User: The target is the DUF4262 domain-containing protein from Gordonia alkaliphila.

Target sequence: MCEHDPRCQGTDDLVGQALAQIMAGRWAVTGVYSDETGPPLAYTTGMVEHGRPELLIYGLEPEQALPIVNRVAELVVADADVLAQPYLDRVLRPPYRLALLPAVHTDELTVTRLLYGPDVSAVQLIWPDVDGRYPWDHGYGYASYIQPLTGVPRPLAG

Starting minibinder: MKLEIEEREDDGGRYIVLRLLDDDEDDERRRERFVEVIPYLKSKGLKFLRAVAENEEDQVEEARLILRHRDVFTGVEVYVYTSSSLR

Predicted starting complex, target first:
């Protein structure tokens, strides 16, 4: 539970809050601050009720991550074709785009797995450095652990 | 089987606390009966439901139950509590 996880953003009832958001026709976004065990992350719970995969982002503290995740969720619910593209503009300040990576590993979507079980479908949102490079690019400006990849990046998958 | 129905009010408006008091049935059957009364309560104007769970494990199971029966709860704002500070 989040009250026993020091990486959570300090709310002590994430399950109840997530349920309320889902039943109101939306989704919850859970933000987790960085600590010694890993980078910060944010993820959705309840996108499945809209027929969409959940969303996940690493490397941004909740104050930055939550607006981004909510904006993507709104775009994705409105238009499923958004996730068919390898990149998404209209979220980050131009010229930057989020890369979209189908997740193979969803272990850190704790609230989502509690409510919907371990078989969670998700897409990871991956932000670029100031030069527009992603973690799989040569010369990427951040340590690889800042945005751990939960699936196989499209350039490497071939 | 007895249902405890208590009307309360807070900043979010009026709501009903619903508890099953008869323990002749296991928890799973008790939860199923909880879902069965919702259509009746909706016909009487239920708009806010705040369910109380004794612990975090029960909170998750009640949340999963509500999600499995989402259509039953259409039009009702739902929240499940996990603390002894009941509201």

All structures and outcomes here come from computed predictions, not measurements.

Would you keep the binder's Ile66→Ala mutant or drop it?

Advisor: Drop it; predicted binding suffers. Ile66, on the binder's second helix, rests against the target's Leu19 and Met23. Alanine still reaches Leu19 but loses Met23. Binder Tyr79 and Tyr81 pick up contacts near the target's N-terminus, but these apparently cannot make up for the missing hydrophobic bulk.

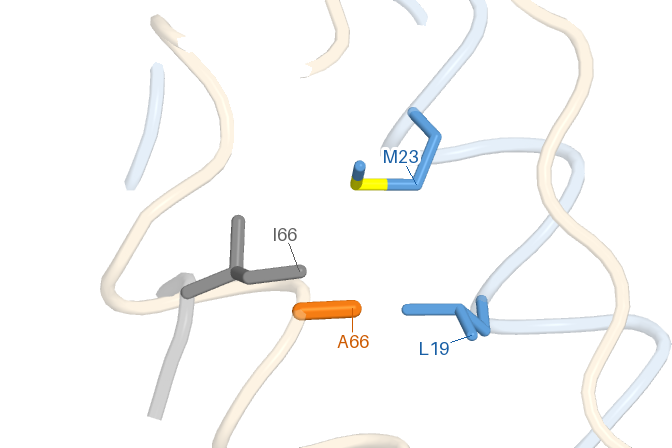
Ile66→Ala beside target Leu19 and Met23, with the old side chain gray, the new one orange and target residues blue. The close-ups each come from a single predicted structure, whose polar contacts are dashed; the text follows the consensus of the predictions, so the two can differ.

User: Verdict on Gly13→Arg, Glu28→Arg and Val80→Leu together?

Advisor: Neutral, by prediction, so the starting design remains the running best. On the binder's fourth strand, Leu80 meets target Leu19 as valine did. Position 28, on the first helix, makes no lasting contact either way. Arg13, on the second strand, brings a positive charge near the target's Arg7. Small opposing effects could be cancelling here.

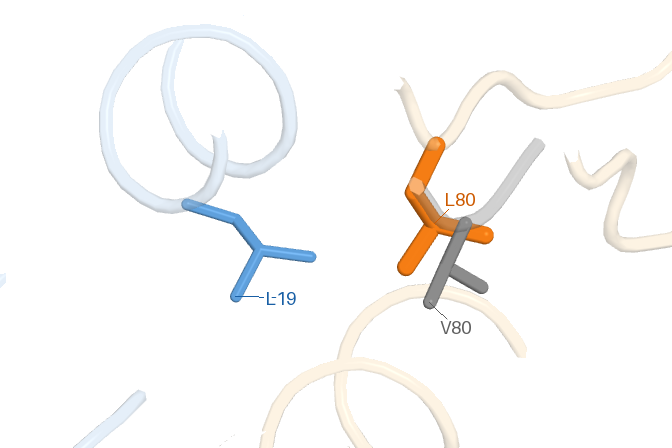
Val80→Leu beside target Leu19.

User: What is the expected binding outcome of Val60→Thr, Arg70→Asn and Phe73→Leu?

Advisor: Probably greatly diminished binding. In the running best, Val60 on the second helix touches target Val15 and Leu114, while loop residues Arg70 and Phe73 lie against target Met23. Arg70 also forms a salt bridge with target Glu49 and a hydrogen bond to the backbone of target Ile22. The mutant cannot be placed reliably on the target, so its contacts are unknown. Added polarity at 60 or shorter side chains in the loop could be responsible.

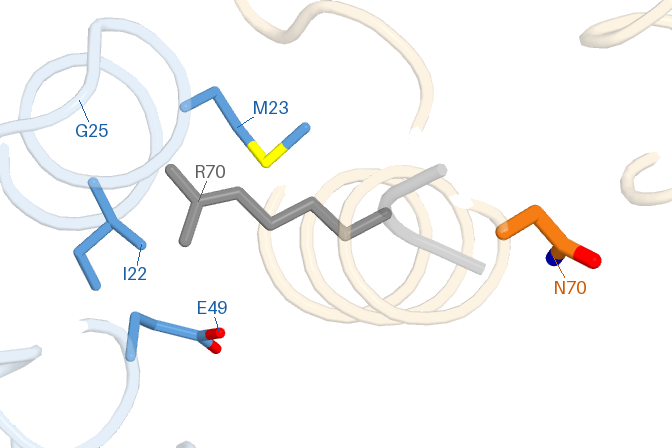
Arg70→Asn overlaid on the earlier design's pose, with target Ile22, Met23 and Glu49.

User: Would you keep Tyr79→Leu or drop it?

Advisor: Drop it; modelled binding weakens. From the fourth strand, Tyr79 hydrogen-bonds to target Asp13 and lies along target Gly16, Gln17 and Ala20. Leucine holds on to none of them, presumably because it lacks both the broad ring and the hydroxyl.

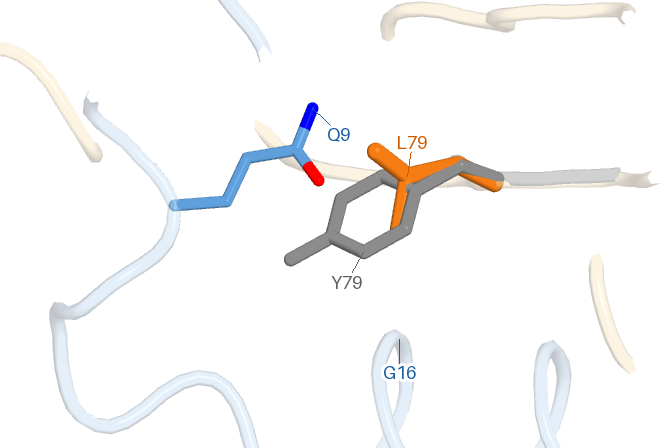
Tyr79→Leu near target Gln9 and Gly16, with the old binder overlaid on the new pose.

User: Verdict on Leu67→Met?

Advisor: Predicted to be detrimental. Leu67, on the second helix, sits in a hydrophobic patch formed by target Leu19, Ile22, Leu115 and Tyr116. Methionine loses Ile22 and keeps the rest. It is also nonpolar, but its flexible, unbranched chain seems to fill this space less well.

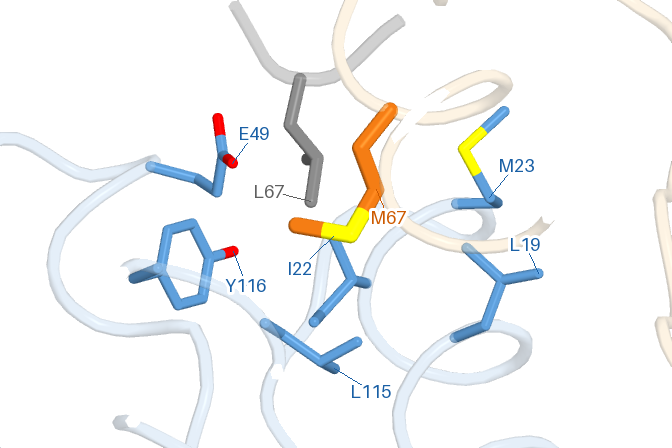
Leu67→Met among target Leu19, Ile22, Leu115 and Tyr116.

User: What should I expect from Val78→Trp?

Advisor: Probably diminished binding. Val78, on the fourth strand, touches target Met23, and so does tryptophan. The larger ring finds no new partner, while its binder neighbour Tyr79 loses contact with target Gly16. The bulk may be awkward here, though the contacts offer no clear cause.

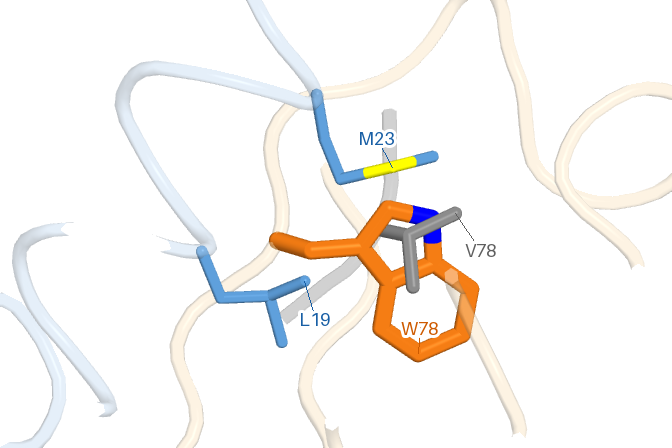
Val78→Trp beside target Leu19 and Met23.

User: Would you keep or drop a mutant with Gly13→Arg, Arg70→Lys and Val80→Leu?

Advisor: Keep it; predicted binding improves, and all three replacements enter the running best. Lys70 stays against target Met23 but gives up arginine's links to target Glu49 and the Ile22 backbone. Binder Arg13 again sits near target Arg7, and Leu80 against target Leu19. The binder also shifts: its Arg50 hydrogen-bonds to the backbone of target Glu3, and its Tyr79 trades target Gly16 for Pro6 and Arg7.

The replacements at 13 and 80 were neutral alongside Glu28→Arg, which points toward the lysine, although it is not tested alone. It may let the binder settle differently.

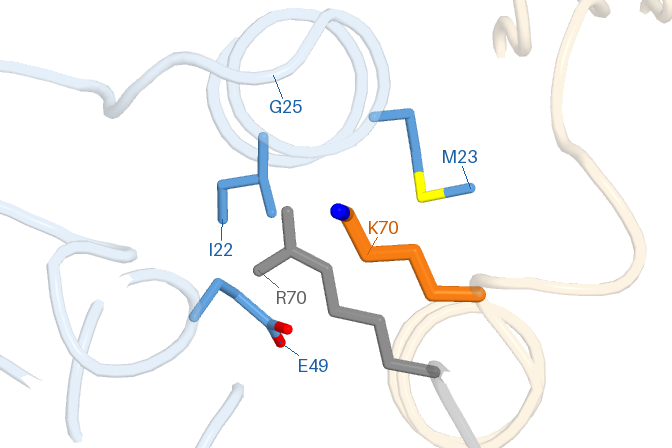
Arg70→Lys with target Ile22, Met23 and Glu49.

User: Verdict on Ile66→Ala, Leu67→Ile and Asp71→Arg?

Advisor: Strongly detrimental in the prediction, with no trustworthy bound arrangement to inspect. Binder Ile66 and Leu67 normally cover the hydrophobic surface around target Leu19, while Asp71, in the following loop, has no stable partner on the target. Shrinking one helix residue and reshaping the next plausibly spoils the fit, but the charge reversal could also contribute.

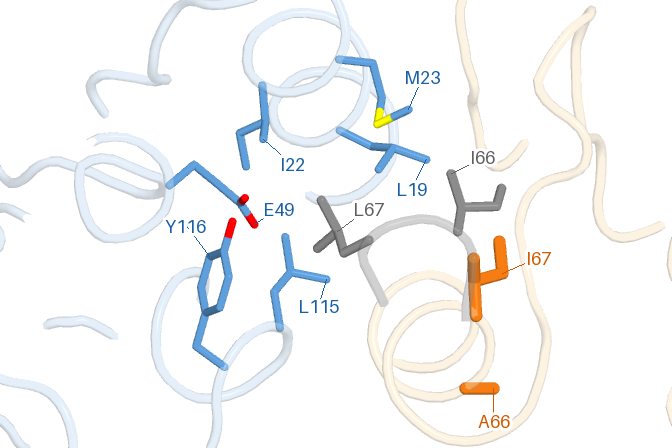
Leu67→Ile and Ile66→Ala overlaid on the earlier design's pose, with target Leu19, Ile22, Met23, Leu115 and Tyr116.

User: What is the expected outcome of Asp10→Val, Gln59→Met and Leu86→Lys?

Advisor: Probably much weaker binding. On the second helix, Met59 still touches target Val15 but cannot donate glutamine's hydrogen bond to target Asp13. Position 10, on the first strand, moves from target His4 to Pro6, and loop position 86 loses its faint contact with target Cys2 and Glu3.

Among other changes, binder Lys70 gains a salt bridge to target Glu49, but binder Ala63 and Val78 come away from target Leu19 and Met23, respectively. The lost hydrogen bond and packing may both matter, and no single replacement can be blamed.

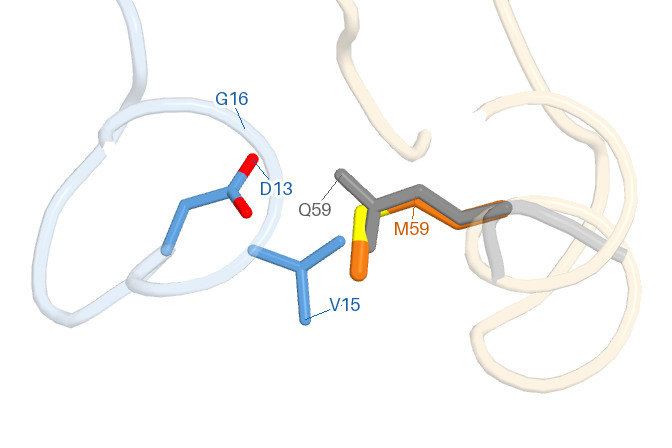
Gln59→Met with target Asp13, Val15 and Gly16.

User: Keep or drop Phe48→Glu?

Advisor: Keep it; computed binding improves greatly, making this the running best. Neither side chain at this third-strand position makes sustained contact with the target. Elsewhere, binder Lys70 gains a salt bridge to target Glu49, binder Tyr15 and Tyr79 leave target Pro6, and binder Arg50 loses its hydrogen bond to target Glu3.

The benefit therefore looks indirect, perhaps through how the binder is seated. The salt bridge is no guarantee by itself, since the previous mutant has it too.

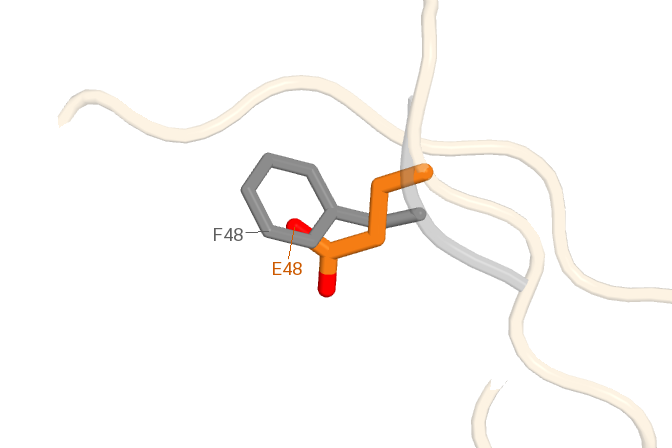
Phe48→Glu, with no target residue near enough to be drawn.

User: Verdict on Arg64→Trp?

Advisor: Highly detrimental to predicted binding. Arg64 reaches from the second helix to hydrogen-bond with the backbone of target Leu114 while lying against target Leu115. Tryptophan loses the bond and only grazes Leu115. A long, flexible chain with a donor at its tip can apparently do both jobs where a rigid ring cannot.

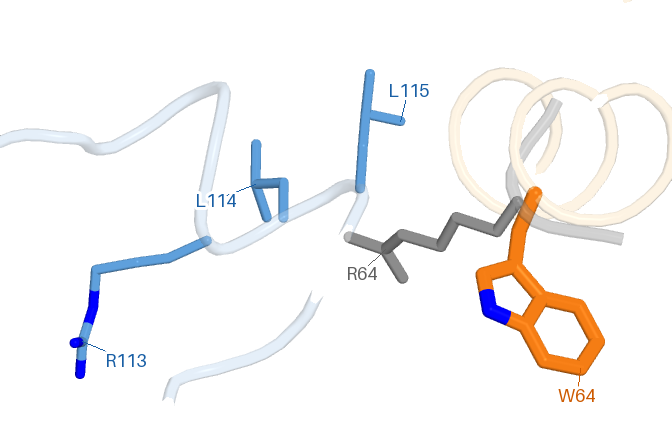
Arg64→Trp with target Arg113, Leu114 and Leu115.

User: How is binding expected to respond to Glu62→Leu, Leu67→Ile and Arg68→Glu?

Advisor: It probably diminishes. All three lie on the second helix, where positions 62 and 68 have no persistent target contact before or after. Ile67 reaches the same target residues as leucine. Binder Tyr79, however, leaves target Ala20 and picks up Pro6, and binder Arg50 engages target His4. Isoleucine branches closer to the backbone and may fit less comfortably, but that cannot be separated from the two charge changes.

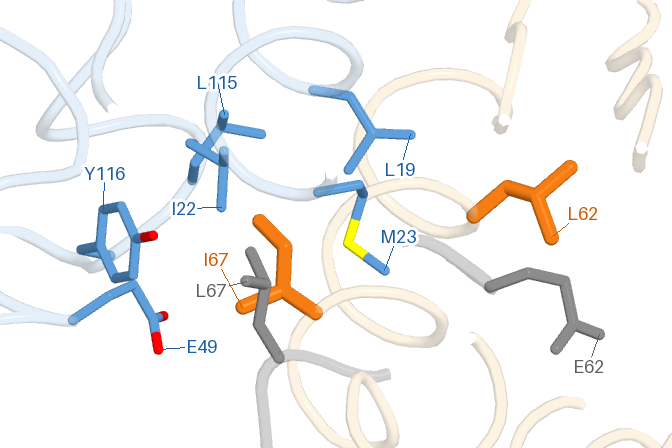
Leu67→Ile and Glu62→Leu, with target Leu19, Ile22, Leu115 and Tyr116.

User: Would you keep Leu67→Val or drop it?

Advisor: Drop it; predicted binding suffers badly, and the mutant has no dependable placement on the target. Valine is probably too short to span the patch between target Leu19, Ile22, Leu115 and Tyr116 as leucine does. Together with the methionine and isoleucine mutants, this suggests that position 67 needs a particular shape as well as hydrophobicity.

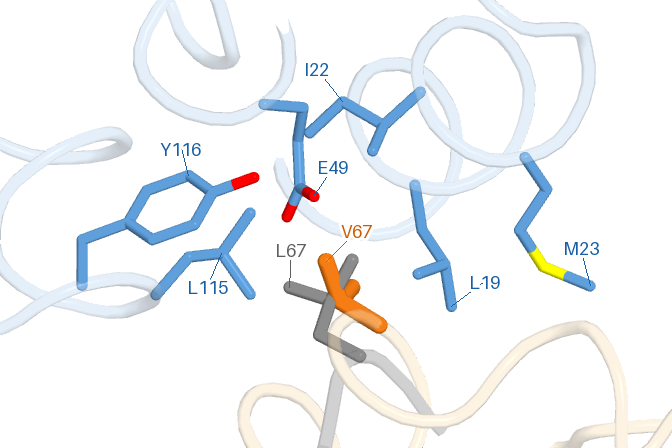
Leu67→Val with target Leu19, Ile22, Leu115 and Tyr116.

User: Verdict on Ile66→Ala, this time in the current running best?

Advisor: Severely detrimental, as modelled. Alanine again keeps target Leu19 and loses Met23, and now no new contacts appear elsewhere. A setback in both backgrounds supports the idea that isoleucine's reach to Met23 matters.

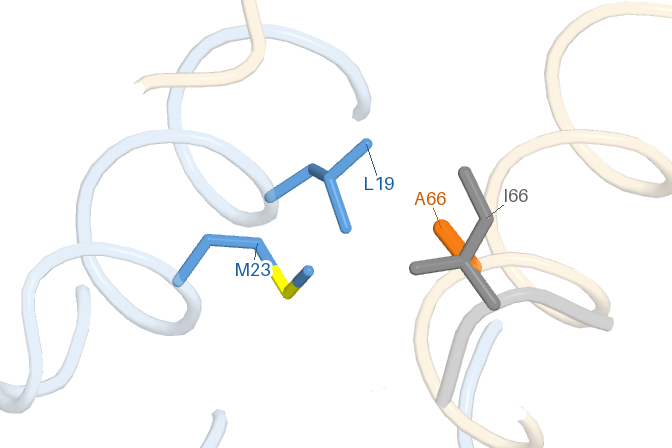
Ile66→Ala beside target Leu19 and Met23.

User: What is the expected binding outcome of Gln59→Lys?

Advisor: Probably reduced binding. Lysine turns the hydrogen bond with target Asp13 into a salt bridge but loses the contact with target Val15, while binder Tyr79 regains target Pro6. The earlier methionine, in a combined mutant, kept Val15 and lost Asp13. Glutamine may suit this spot because it serves both the polar and the nonpolar neighbour.

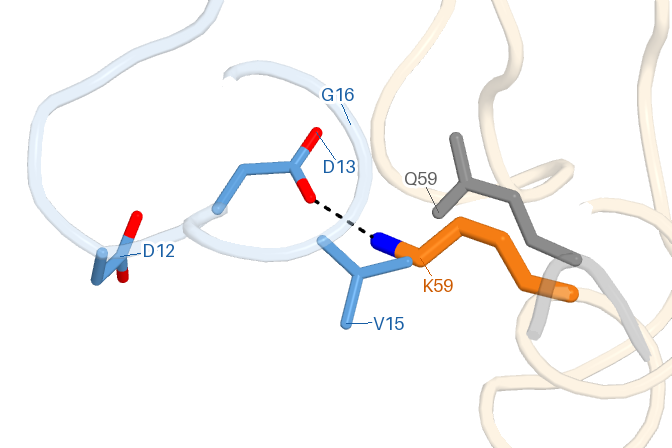
Gln59→Lys with target Asp12, Asp13, Val15 and Gly16.

User: Keep or drop Thr82→Asp?

Advisor: Drop it; computed binding falls sharply. Neither residue has a steady partner on the target, so the contacts do not explain this. Position 82 lies on the binder's fourth strand, and threonine generally suits strands much better than aspartate, so an effect on the binder's own fold is one possibility.

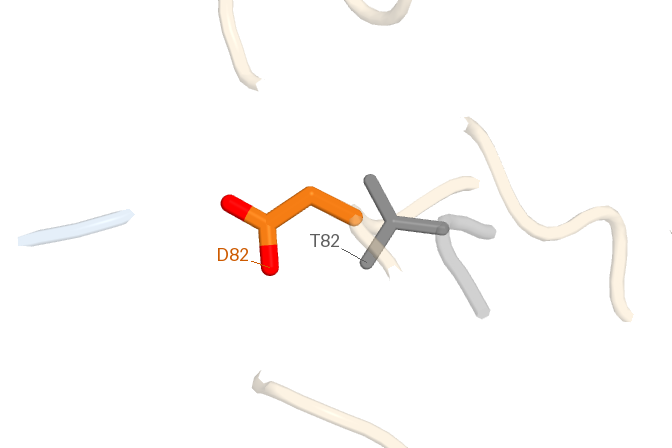
Thr82→Asp, with no target residue close enough to show.

User: Verdict on Glu56→Gln?

Advisor: Predicted to be neutral, so the running best keeps Glu56. This second-helix position makes no lasting target contact with either side chain, and removing its charge seems to matter little.

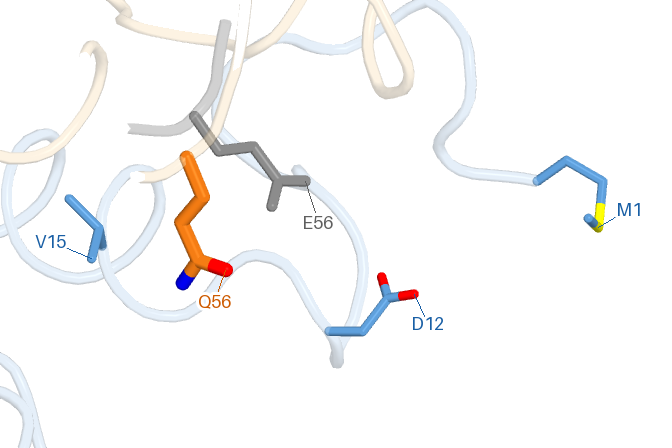
Glu56→Gln with target Met1, Asp12 and Val15.

User: Which design is best overall, and what does this target want from a binder?

Advisor: The best carries Gly13→Arg, Phe48→Glu, Arg70→Lys and Val80→Leu. It is predicted to bind far better than the start, with a confidently modelled interface.

Final sequence: MKLEIEEREDDGRRYIVLRLLDDDEDDERRRERFVEVIPYLKSKGLKELRAVAENEEDQVEEARLILRHKDVFTGVEVYLYTSSSLR

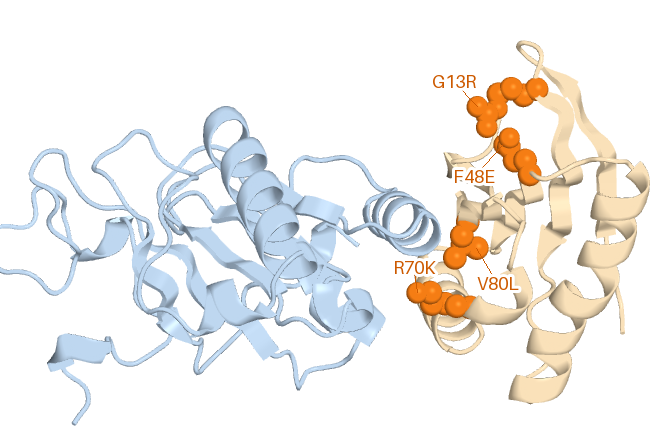
The whole final complex, with the target pale blue, the binder pale orange and the side chains that differ from the start as orange spheres.

The predictions favor close hydrophobic cover of target Leu19, Ile22, Met23, Leu115 and Tyr116. On the binder, that means leucine at 67 and isoleucine at 66, supported by Phe73 and Val78 against target Met23. Either valine or leucine at 80 reaches target Leu19, Val60 covers target Val15, and Tyr79 rests on target Ala20.

Around that patch, they favor binder side chains that combine packing with a polar link: Gln59 to target Asp13, Arg64 to the backbone of target Leu114, and Lys70 to target Glu49. Away from the interface, they prefer glutamate to phenylalanine at binder position 48 and threonine to aspartate at 82, so residues without target contacts are not automatically free to change.

They argue against trimming the binder's Ile66 to alanine, swapping Leu67 even for similar nonpolar residues, putting tryptophan at 64 or 78, exchanging Tyr79 for leucine, or giving up Gln59's packing for a salt bridge.